# Mutating a minibinder against a GCN5-related N-acetyltransferase

The target is a GCN5-related N-acetyltransferase from Ktedonobacteraceae.

Target sequence: MIQHQAQDVIKAEIAPADHADVKALLDLCAQHDGLALAVNVDNLTHEPGNGFLYYRGGQLIGVAFLFGEWTIEVIGAIHPAYRRQGVGRRLLDAIKNYCRKQAKEGLTIIGVGGWEAGKAFIHAAGGTYTLSEYHMELATTDIKRPAVWRDGLTLRQATPTQAAQVSGIAIQAFGDAEEEVAPWVAKAILKPARRFFLVTLDSSKAVGCISTVAEGDGQVDITAFGILPSFQGKGLGRQVLTMTVEMLLAEGSQRIGLDVETENSHALGLYQSCGFQQTRVDHYYQLQL

Starting binder: MKRLVFRKLVVDGRPWVEVLFVDTEYDFIFRKRFPDTPEGQREGLELFARMRRIVFRFLRVII

Predicted complex (target, then binder):
């Protein structure tokens, strides 16, 4: 009896004909892991190097999506039954070779959902941790106000004529440049699903900003939350976030989420004190080419 | 569709690097080019990094 050993094949392109297989693999991984990748397969650009497919015996068991043109970000998924068998390392090696041949400037690997098995090989490949993105969702509607509550702190929804004031507060709170933020805010403030709020103290002084966006299907996200530096460390952030959550709940929002970008977990305490729980973490690693 | 890229291109025979952000939901395009020189590449990379943080902060999802 002669047995044939299945052979591994890597394809350096995700073509339209591959979409059904890729979606099936992603669905299987999401069901197994309890976390879906934030990749819309139907929106992929179709050109060589847009992604990598790993086959064993004709079965798709791994995928990597490459985003960007000169600076590249990678998200991947490996069939659960084939993990810890070198598939990820072989995909990464193929990706690095491609990026070097194409003279890409940089390569970032995104460890979606905390991908613990991948950390060791990313570090062995010379990867350096840069930051994490935490997705958080409100875990309870029984919201507890902080013990210190200032009656003079209010949320005032900005009108389109106040777009420059919103941008000005955001620039100060985050350190952004006006030309990078203001034109987008001027357009976004016109859309009903996206609301910008000025945080005012004692009816006249704007001390921060916060935004909400209705994503559909009962989901509302909190974005662009910042307190001016001179007003930080005074408990205002916790109160503003609490006021925002109370407002959204009163409006009938079913799910309330936010994301936090940070190098350390200590910054998460504010959101946790307001009833948010981490539901997902993604870790970013920079690889030198 | 929302798309942020840092890319090289040639326009009228001259090499450039470009930071491009397109947001079709808000009918918005941000585009800035720098000469494809060491200084232009550094300035472009710095701008790209800033735009990445701005998009994440306001939009939550980039990819």
């Amino acid at each position: 009896m002669i047995q044939h050993q299945a052979q591994d094949v890597i394809k350096a392109e995700i073509a339209p004909a591959d979409h059904a297989d890729v979606k099936a693999l992603l669905d299987l991984c999401a069901q197994h892991d309890g976390l879906a990748l934030a990749v819309n397969v139907d929106n992929l650009t179709h050109e060589p190097g847009n992604g990598f497919l790993y086959y064993r015996g004709g079965q798709l068991i791994g995928v990597a999506f490459l985003f960007g043109e000169w600076t590249i970000e990678v998200i991947g998924a490996i069939h659960p039954a084939y993990r810890r068998q070198g598939v990820g390392r072989r995909l990464l090696d193929a990706i690095k070779n491609y990026c070097r041949k194409q003279a890409k400037e940089g390569l970032t690997i995104i460890g979606v959902g905390g991908w613990e098995a991948g950390k060791a090989f990313i570090h062995a490949a010379g990867g350096t941790y840069t930051l994490s993105e935490y997705h958080m969702e409100l875990a309870t509607t029984d919201i507890k106000r902080p013990a210190v509550w200032r009656d003079g702190l209010t949320l005032r929804q900005a009108t389109p004529t106040q777009a420059a004031q919103v941008s000005g507060i955001a620039i100060q709170a985050f350190g952004d440049a006006e030309e990078e933020v203001a034109p987008w805010v001027a357009k976004a403030i016109l859309k009903p699903a996206r609301r910008f709020f000025l945080v005012t103290l004692d009816s006249s002084k704007a001390v921060g900003c916060i935004s909400t966006v209705a994503e559909g299907d009962g989901q509302v996200d909190i974005t662009a939350f910042g307190i001016l530096p001179s007003f930080q460390g005074k408990g205002l952030g916790r109160q503003v976030l609490t006021m925002t959550v109370e407002m959204l709940l009163a409006e009938g929002s079913q799910r309330i989420g936010l994301d936090v970008e940070t190098e350390n977990s200590h910054a998460l305490g504010l959101y946790q004190s307001c009833g948010f729980q981490q539901t997902r973490v993604d870790h970013y690693y920079q690889l030198q080419l | 569709m929302k798309r942020l890229v840092f890319r090289k291109l040639v326009v009228d025979g001259r090499p450039w690097v470009e930071v491009l952000f397109v947001d079709t939901e808000y009918d918005f395009i941000f585009r800035k080019r720098f000469p494809d020189t060491p200084e232009g590449q550094r300035e472009g990379l710095e701008l790209f990094a800033r735009m990445r943080r701005i998009v994440f902060r306001f939009l939550r999802v980039i990819i």

All structures and outcomes here come from computational predictions of the binding interface, not from measurements.

## Around the target's W184 and W70

Will F58G let the binder engage the target more strongly? No, far less strongly, according to the prediction. On the binder's helix, F58 nestles against target V181, W184, F196 and A224. Glycine leaves no side chain to fill that hydrophobic pocket, which may be why the variant cannot be placed reliably on the target.

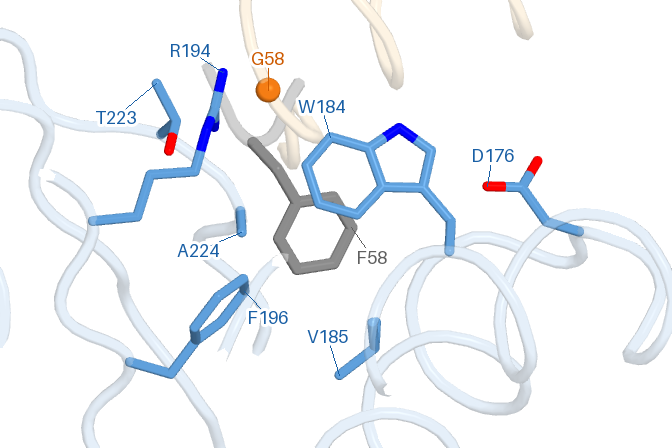
F58G beside target W184, V185, F196 and A224, with the old side chain in gray, the new residue in orange and target residues in blue. Here and below, any dashes link polar atoms that lie close in one sampled model; only those that persist from model to model count as bonds in the text.

Is the K8T+F28D variant predicted to be the better binder? No, it is predicted to be far worse, with no convincing bound arrangement. Binder K8 rests on target W70, while binder F28 covers target P183, W184 and K187. A charged aspartate seems ill suited to that largely nonpolar patch, but either mutation could be responsible.

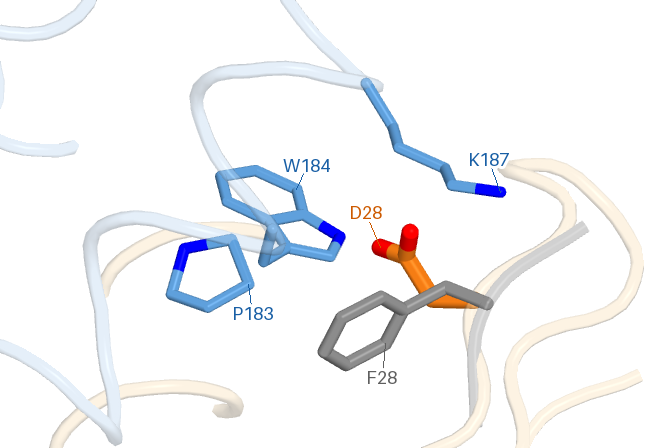
F28D laid onto the earlier design's pose, beside target P183, W184 and K187.

Would F48V make the binder better? Probably not; it looks far worse, and its modelled placement becomes uncertain. Binder F48 only grazes target T71, so the contacts don't explain this result. The ring may instead support the binder's own fold.

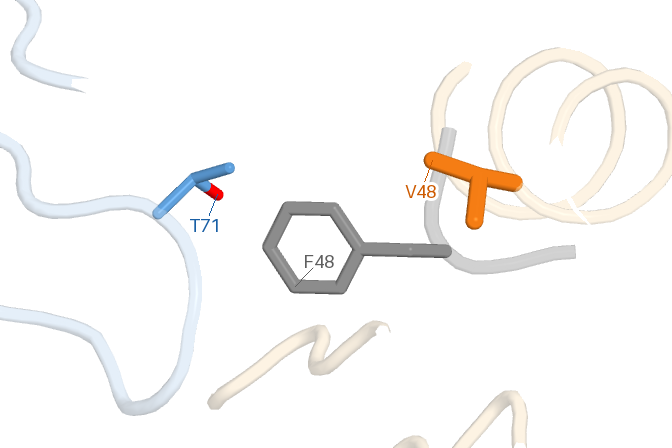
F48V near target T71.

Is binding lost with Y26K? Yes, predicted binding declines sharply, leaving no dependable pose. From a binder loop, Y26 lies against target W184, K187, A188 and K191 and hydrogen-bonds to R194. Lysine would bring a positive charge among three basic target residues, so repulsion is a plausible cause.

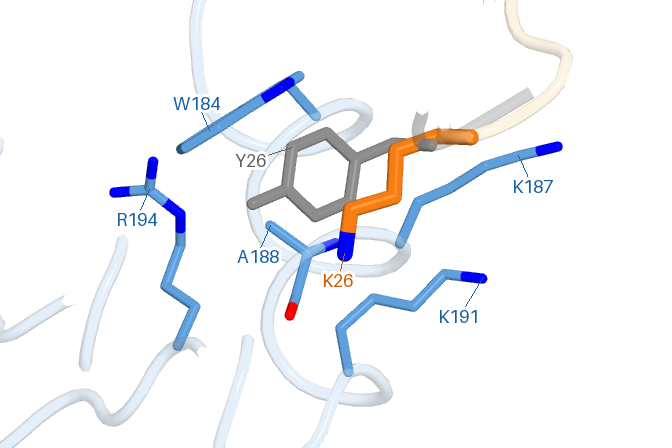
Y26K laid onto the earlier design's pose, among target W184, K187, K191 and R194.

What does Q41N do to the binder's predicted affinity? It lowers it greatly. Q41, on the binder's helix, leans on target W70. Asparagine keeps the amide but is one carbon shorter and may not reach, though that hardly explains why the whole complex becomes uncertain.

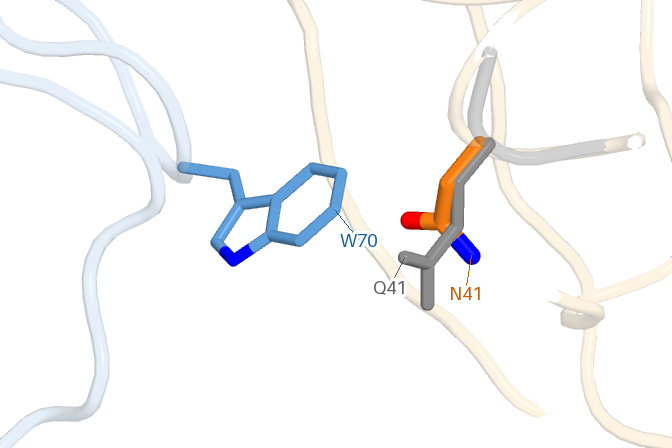
Q41N laid onto the earlier design's pose, next to target W70.

## Target D259 and the backbone at W70

True or false: F30H+R60N strengthens binding. False; predicted binding gets much weaker. Binder R60, in the tail after the helix, forms salt bridges with target D221 and D259, whereas asparagine merely touches D259. At binder strand position 30, histidine loses most of phenylalanine's contact with target E180. Binder L45 and I63 also lose their hold on target E105 and F67, and neither mutation can be blamed alone.

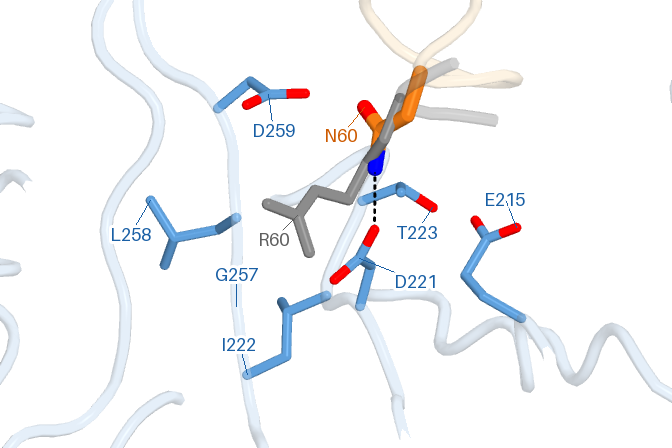
R60N beside target D221, T223, L258 and D259.

Will F6L let the binder engage the target more strongly? Yes, it is predicted to, and this variant replaces the starting design as the current lead. On the binder's first strand, both residues press against target W70 and share a backbone hydrogen bond with it. Elsewhere, binder Y26 gains packing with target R194, and binder F28 leaves target K187. Leucine may simply fit better, but the contacts offer no clear reason.

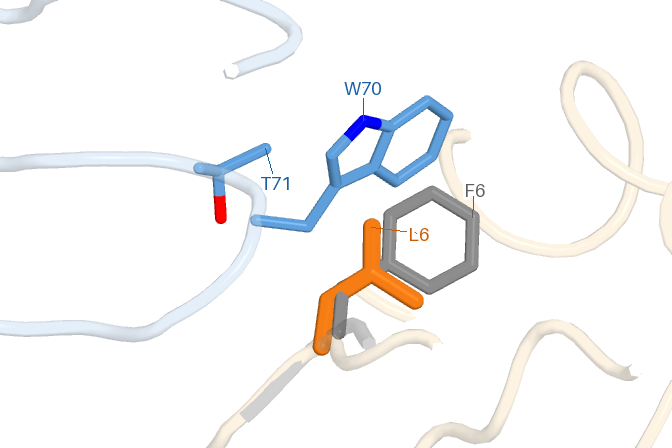
F6L beside target W70 and T71.

## The binder's helix and third strand

Is R57A+L59I predicted to give the better binder? No, it is predicted to be worse than the current lead. Binder R57 lies on target F174 and forms a salt bridge with D176. Alanine gives up both, keeping only the backbone hydrogen bond to target A224. At binder position 59, isoleucine meets target W184 as leucine does. The losses at 57 look the likelier cause, though this round doesn't separate the two.

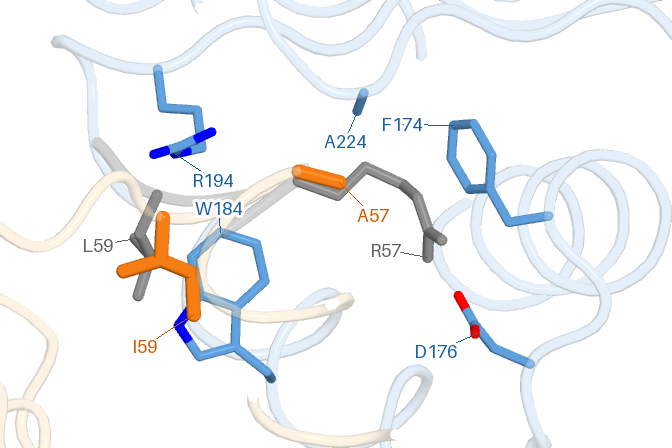
R57A+L59I with target F174, D176, W184 and A224.

Would D27L+L45H make the binder better? Probably not; it looks worse in the prediction. D27, on the binder's third strand, holds target K187 through a salt bridge and a backbone hydrogen bond, and leucine keeps neither. On the binder's helix, H45 retains contact with target W70 and E105 and adds a hydrogen bond to E105. That gain may be too small to offset the lost charge pair.

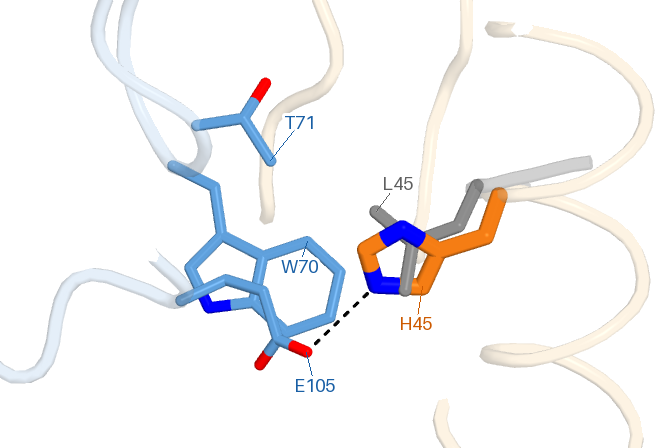
L45H beside target W70, T71 and E105.

Is binding lost with R57L+F58Y? No, it is predicted to be preserved, and the current lead stays. Binder L57 drops the salt bridge to target D176 but still covers F174, while binder R53 takes over the pairing with D176. Binder Y58 keeps target W184 and A224, trading V181 and F196 for F174. These exchanges may roughly cancel.

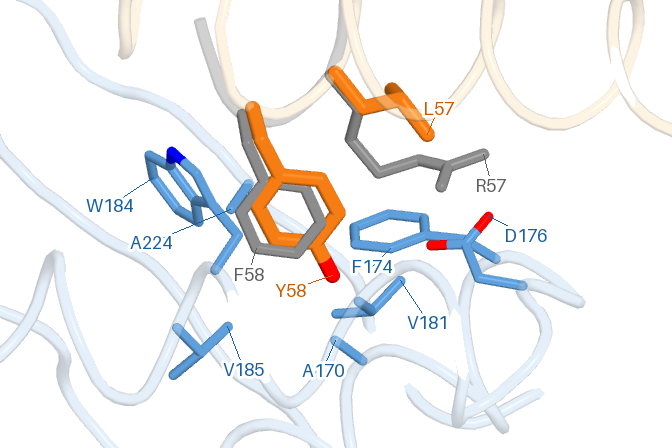
R57L+F58Y among target F174, D176, V181, W184 and A224.

What does R50Y+R57E do to predicted affinity? It lowers it steeply, and no trustworthy complex emerges. In the current lead, binder R50 and R57 pair with target E180 and D176, respectively. The mutations remove both positive charges and add a negative one, probably a poor match for this acidic stretch.

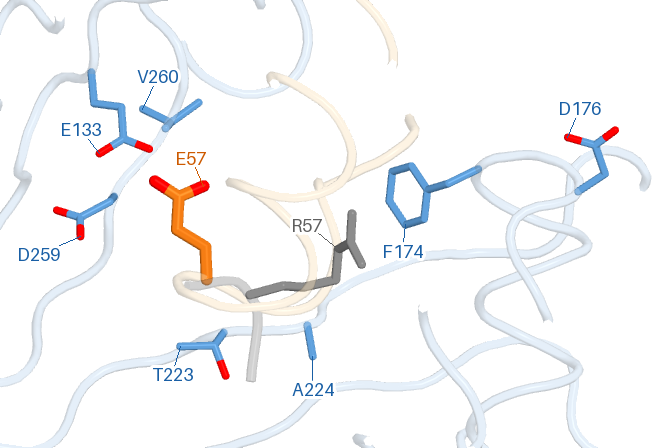
R57E with target F174, D176, A224 and D259.

## The binder's ends, loop and helix face

True or false: F56R+I63R strengthens binding. True, predicted binding improves, and both mutations join F6L in the current lead. Binder F56 sits against target E133, D259, V260 and E261, while arginine there hydrogen-bonds to target Y284. At the binder's tip, R63 keeps isoleucine's contact with target F67 and adds a salt bridge to E73, a hydrogen bond to Y284 and a backbone hydrogen bond with N40. Positive charge seems to suit this acidic region, though the credit belongs to the pair.

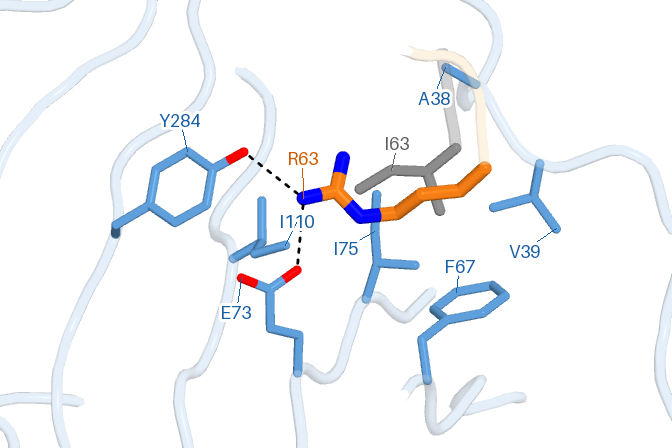
I63R among target F67, E73, I75 and Y284.

Will R3M let the binder engage the target more strongly? No, it is expected to bind about as strongly, so the current lead stands. R3, on the binder's first strand, forms a salt bridge with target E69, while methionine finds no lasting partner. That bridge appears dispensable, perhaps because water competes for both charges.

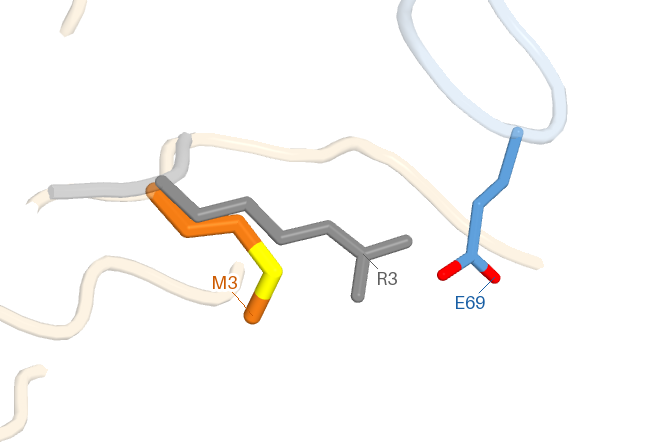
R3M near target E69.

Is the Y26V+R60G variant predicted to be the better binder? Yes, and it becomes the current lead. Binder V26 gives up tyrosine's contacts with target W184 and R194 and settles against K187, A188 and K191. Nearby, binder F21 now reaches target W184, and binder E25 gains a backbone hydrogen bond to target K191. Binder G60 loses the salt bridges to target D221 and D259, and binder R63 loses its bridge to target E73. A better-seated loop or a more flexible tail may outweigh those losses.

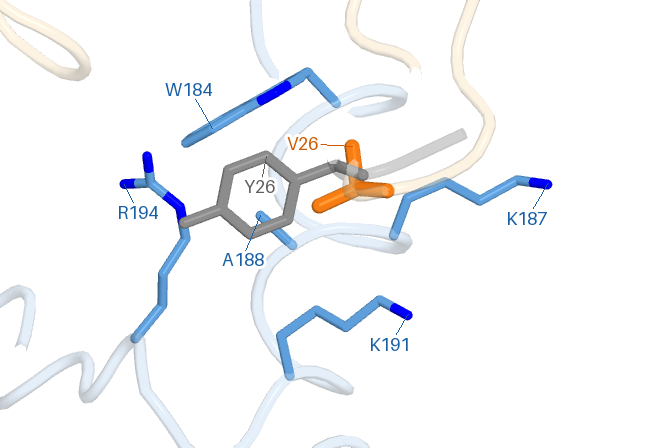
Y26V beside target W184, K187, A188, K191 and R194.

Would R56F+L59Q make the binder better? Probably not; predicted binding looks unchanged, and the pair is not kept. In the current lead, binder R56 has a salt bridge to target E133 and a hydrogen bond to Y284. Phenylalanine swaps these for broader packing on target E133, D259, V260 and E261. Binder Q59 touches target W184 just as leucine does. Both positions may be tolerant, or the effects may cancel.

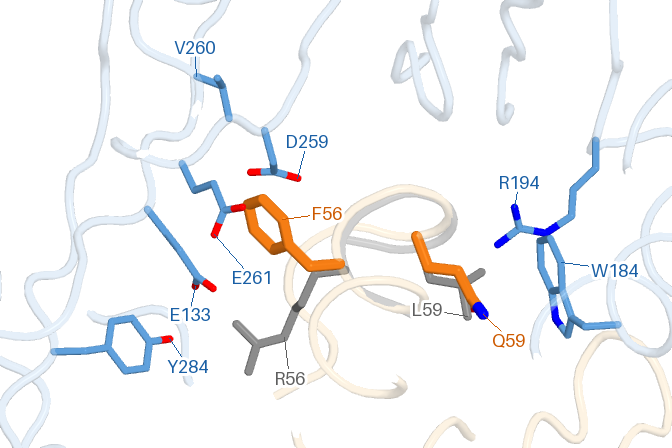
R56F+L59Q with target E133, W184, D259, E261 and Y284.

Is binding lost with R7E+R53K? No, computed binding holds steady, and the current lead is unchanged. On the binder's first strand, E7 rests against target E69 as arginine does, despite the like charges. On the binder's helix, either residue at 53 only brushes target E261. Both sites may be exposed enough for these swaps to matter little.

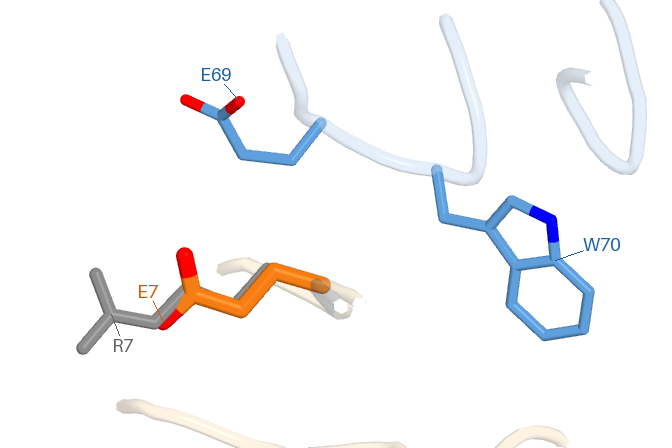
R7E beside target E69 and W70.

## The interface as a whole

The best design carries F6L+Y26V+F56R+R60G+I63R and is predicted to bind far better than the start, with a confidently modelled interface.

Final binder: MKRLVLRKLVVDGRPWVEVLFVDTEVDFIFRKRFPDTPEGQREGLELFARMRRIVRRFLGVIR

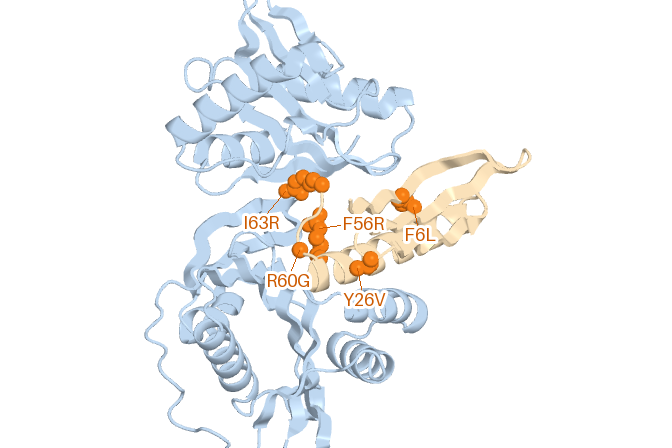
The final complex, with the target in pale blue, the binder in pale orange and side chains that differ from the start as orange spheres.

The predictions favor hydrophobic cover around target W184. That means an aromatic ring at binder position 58, probably another at 28, and an uncharged residue at 26, where valine does well alongside glycine at 60. Around target W70, they favor binder leucine at 6 and glutamine at 41, plus phenylalanine at 48 despite its scant target contact.

The target's acidic patches generally suit arginine, which the best binder carries at 50, 52, 56, 57 and 63. Binder position 57 seems to need a side chain that covers target F174 without repelling D176, and aspartate at binder position 27 suits the target's nearby lysines. Not every salt bridge counts, however: those from binder R3 and, in the company of Y26V, R60 can go.

The predictions argue against stripping the ring from binder position 58, shortening 41 or 48, and putting lysine at 26. On the less certain evidence of paired mutations, they also discourage acidic residues at 28 and 57.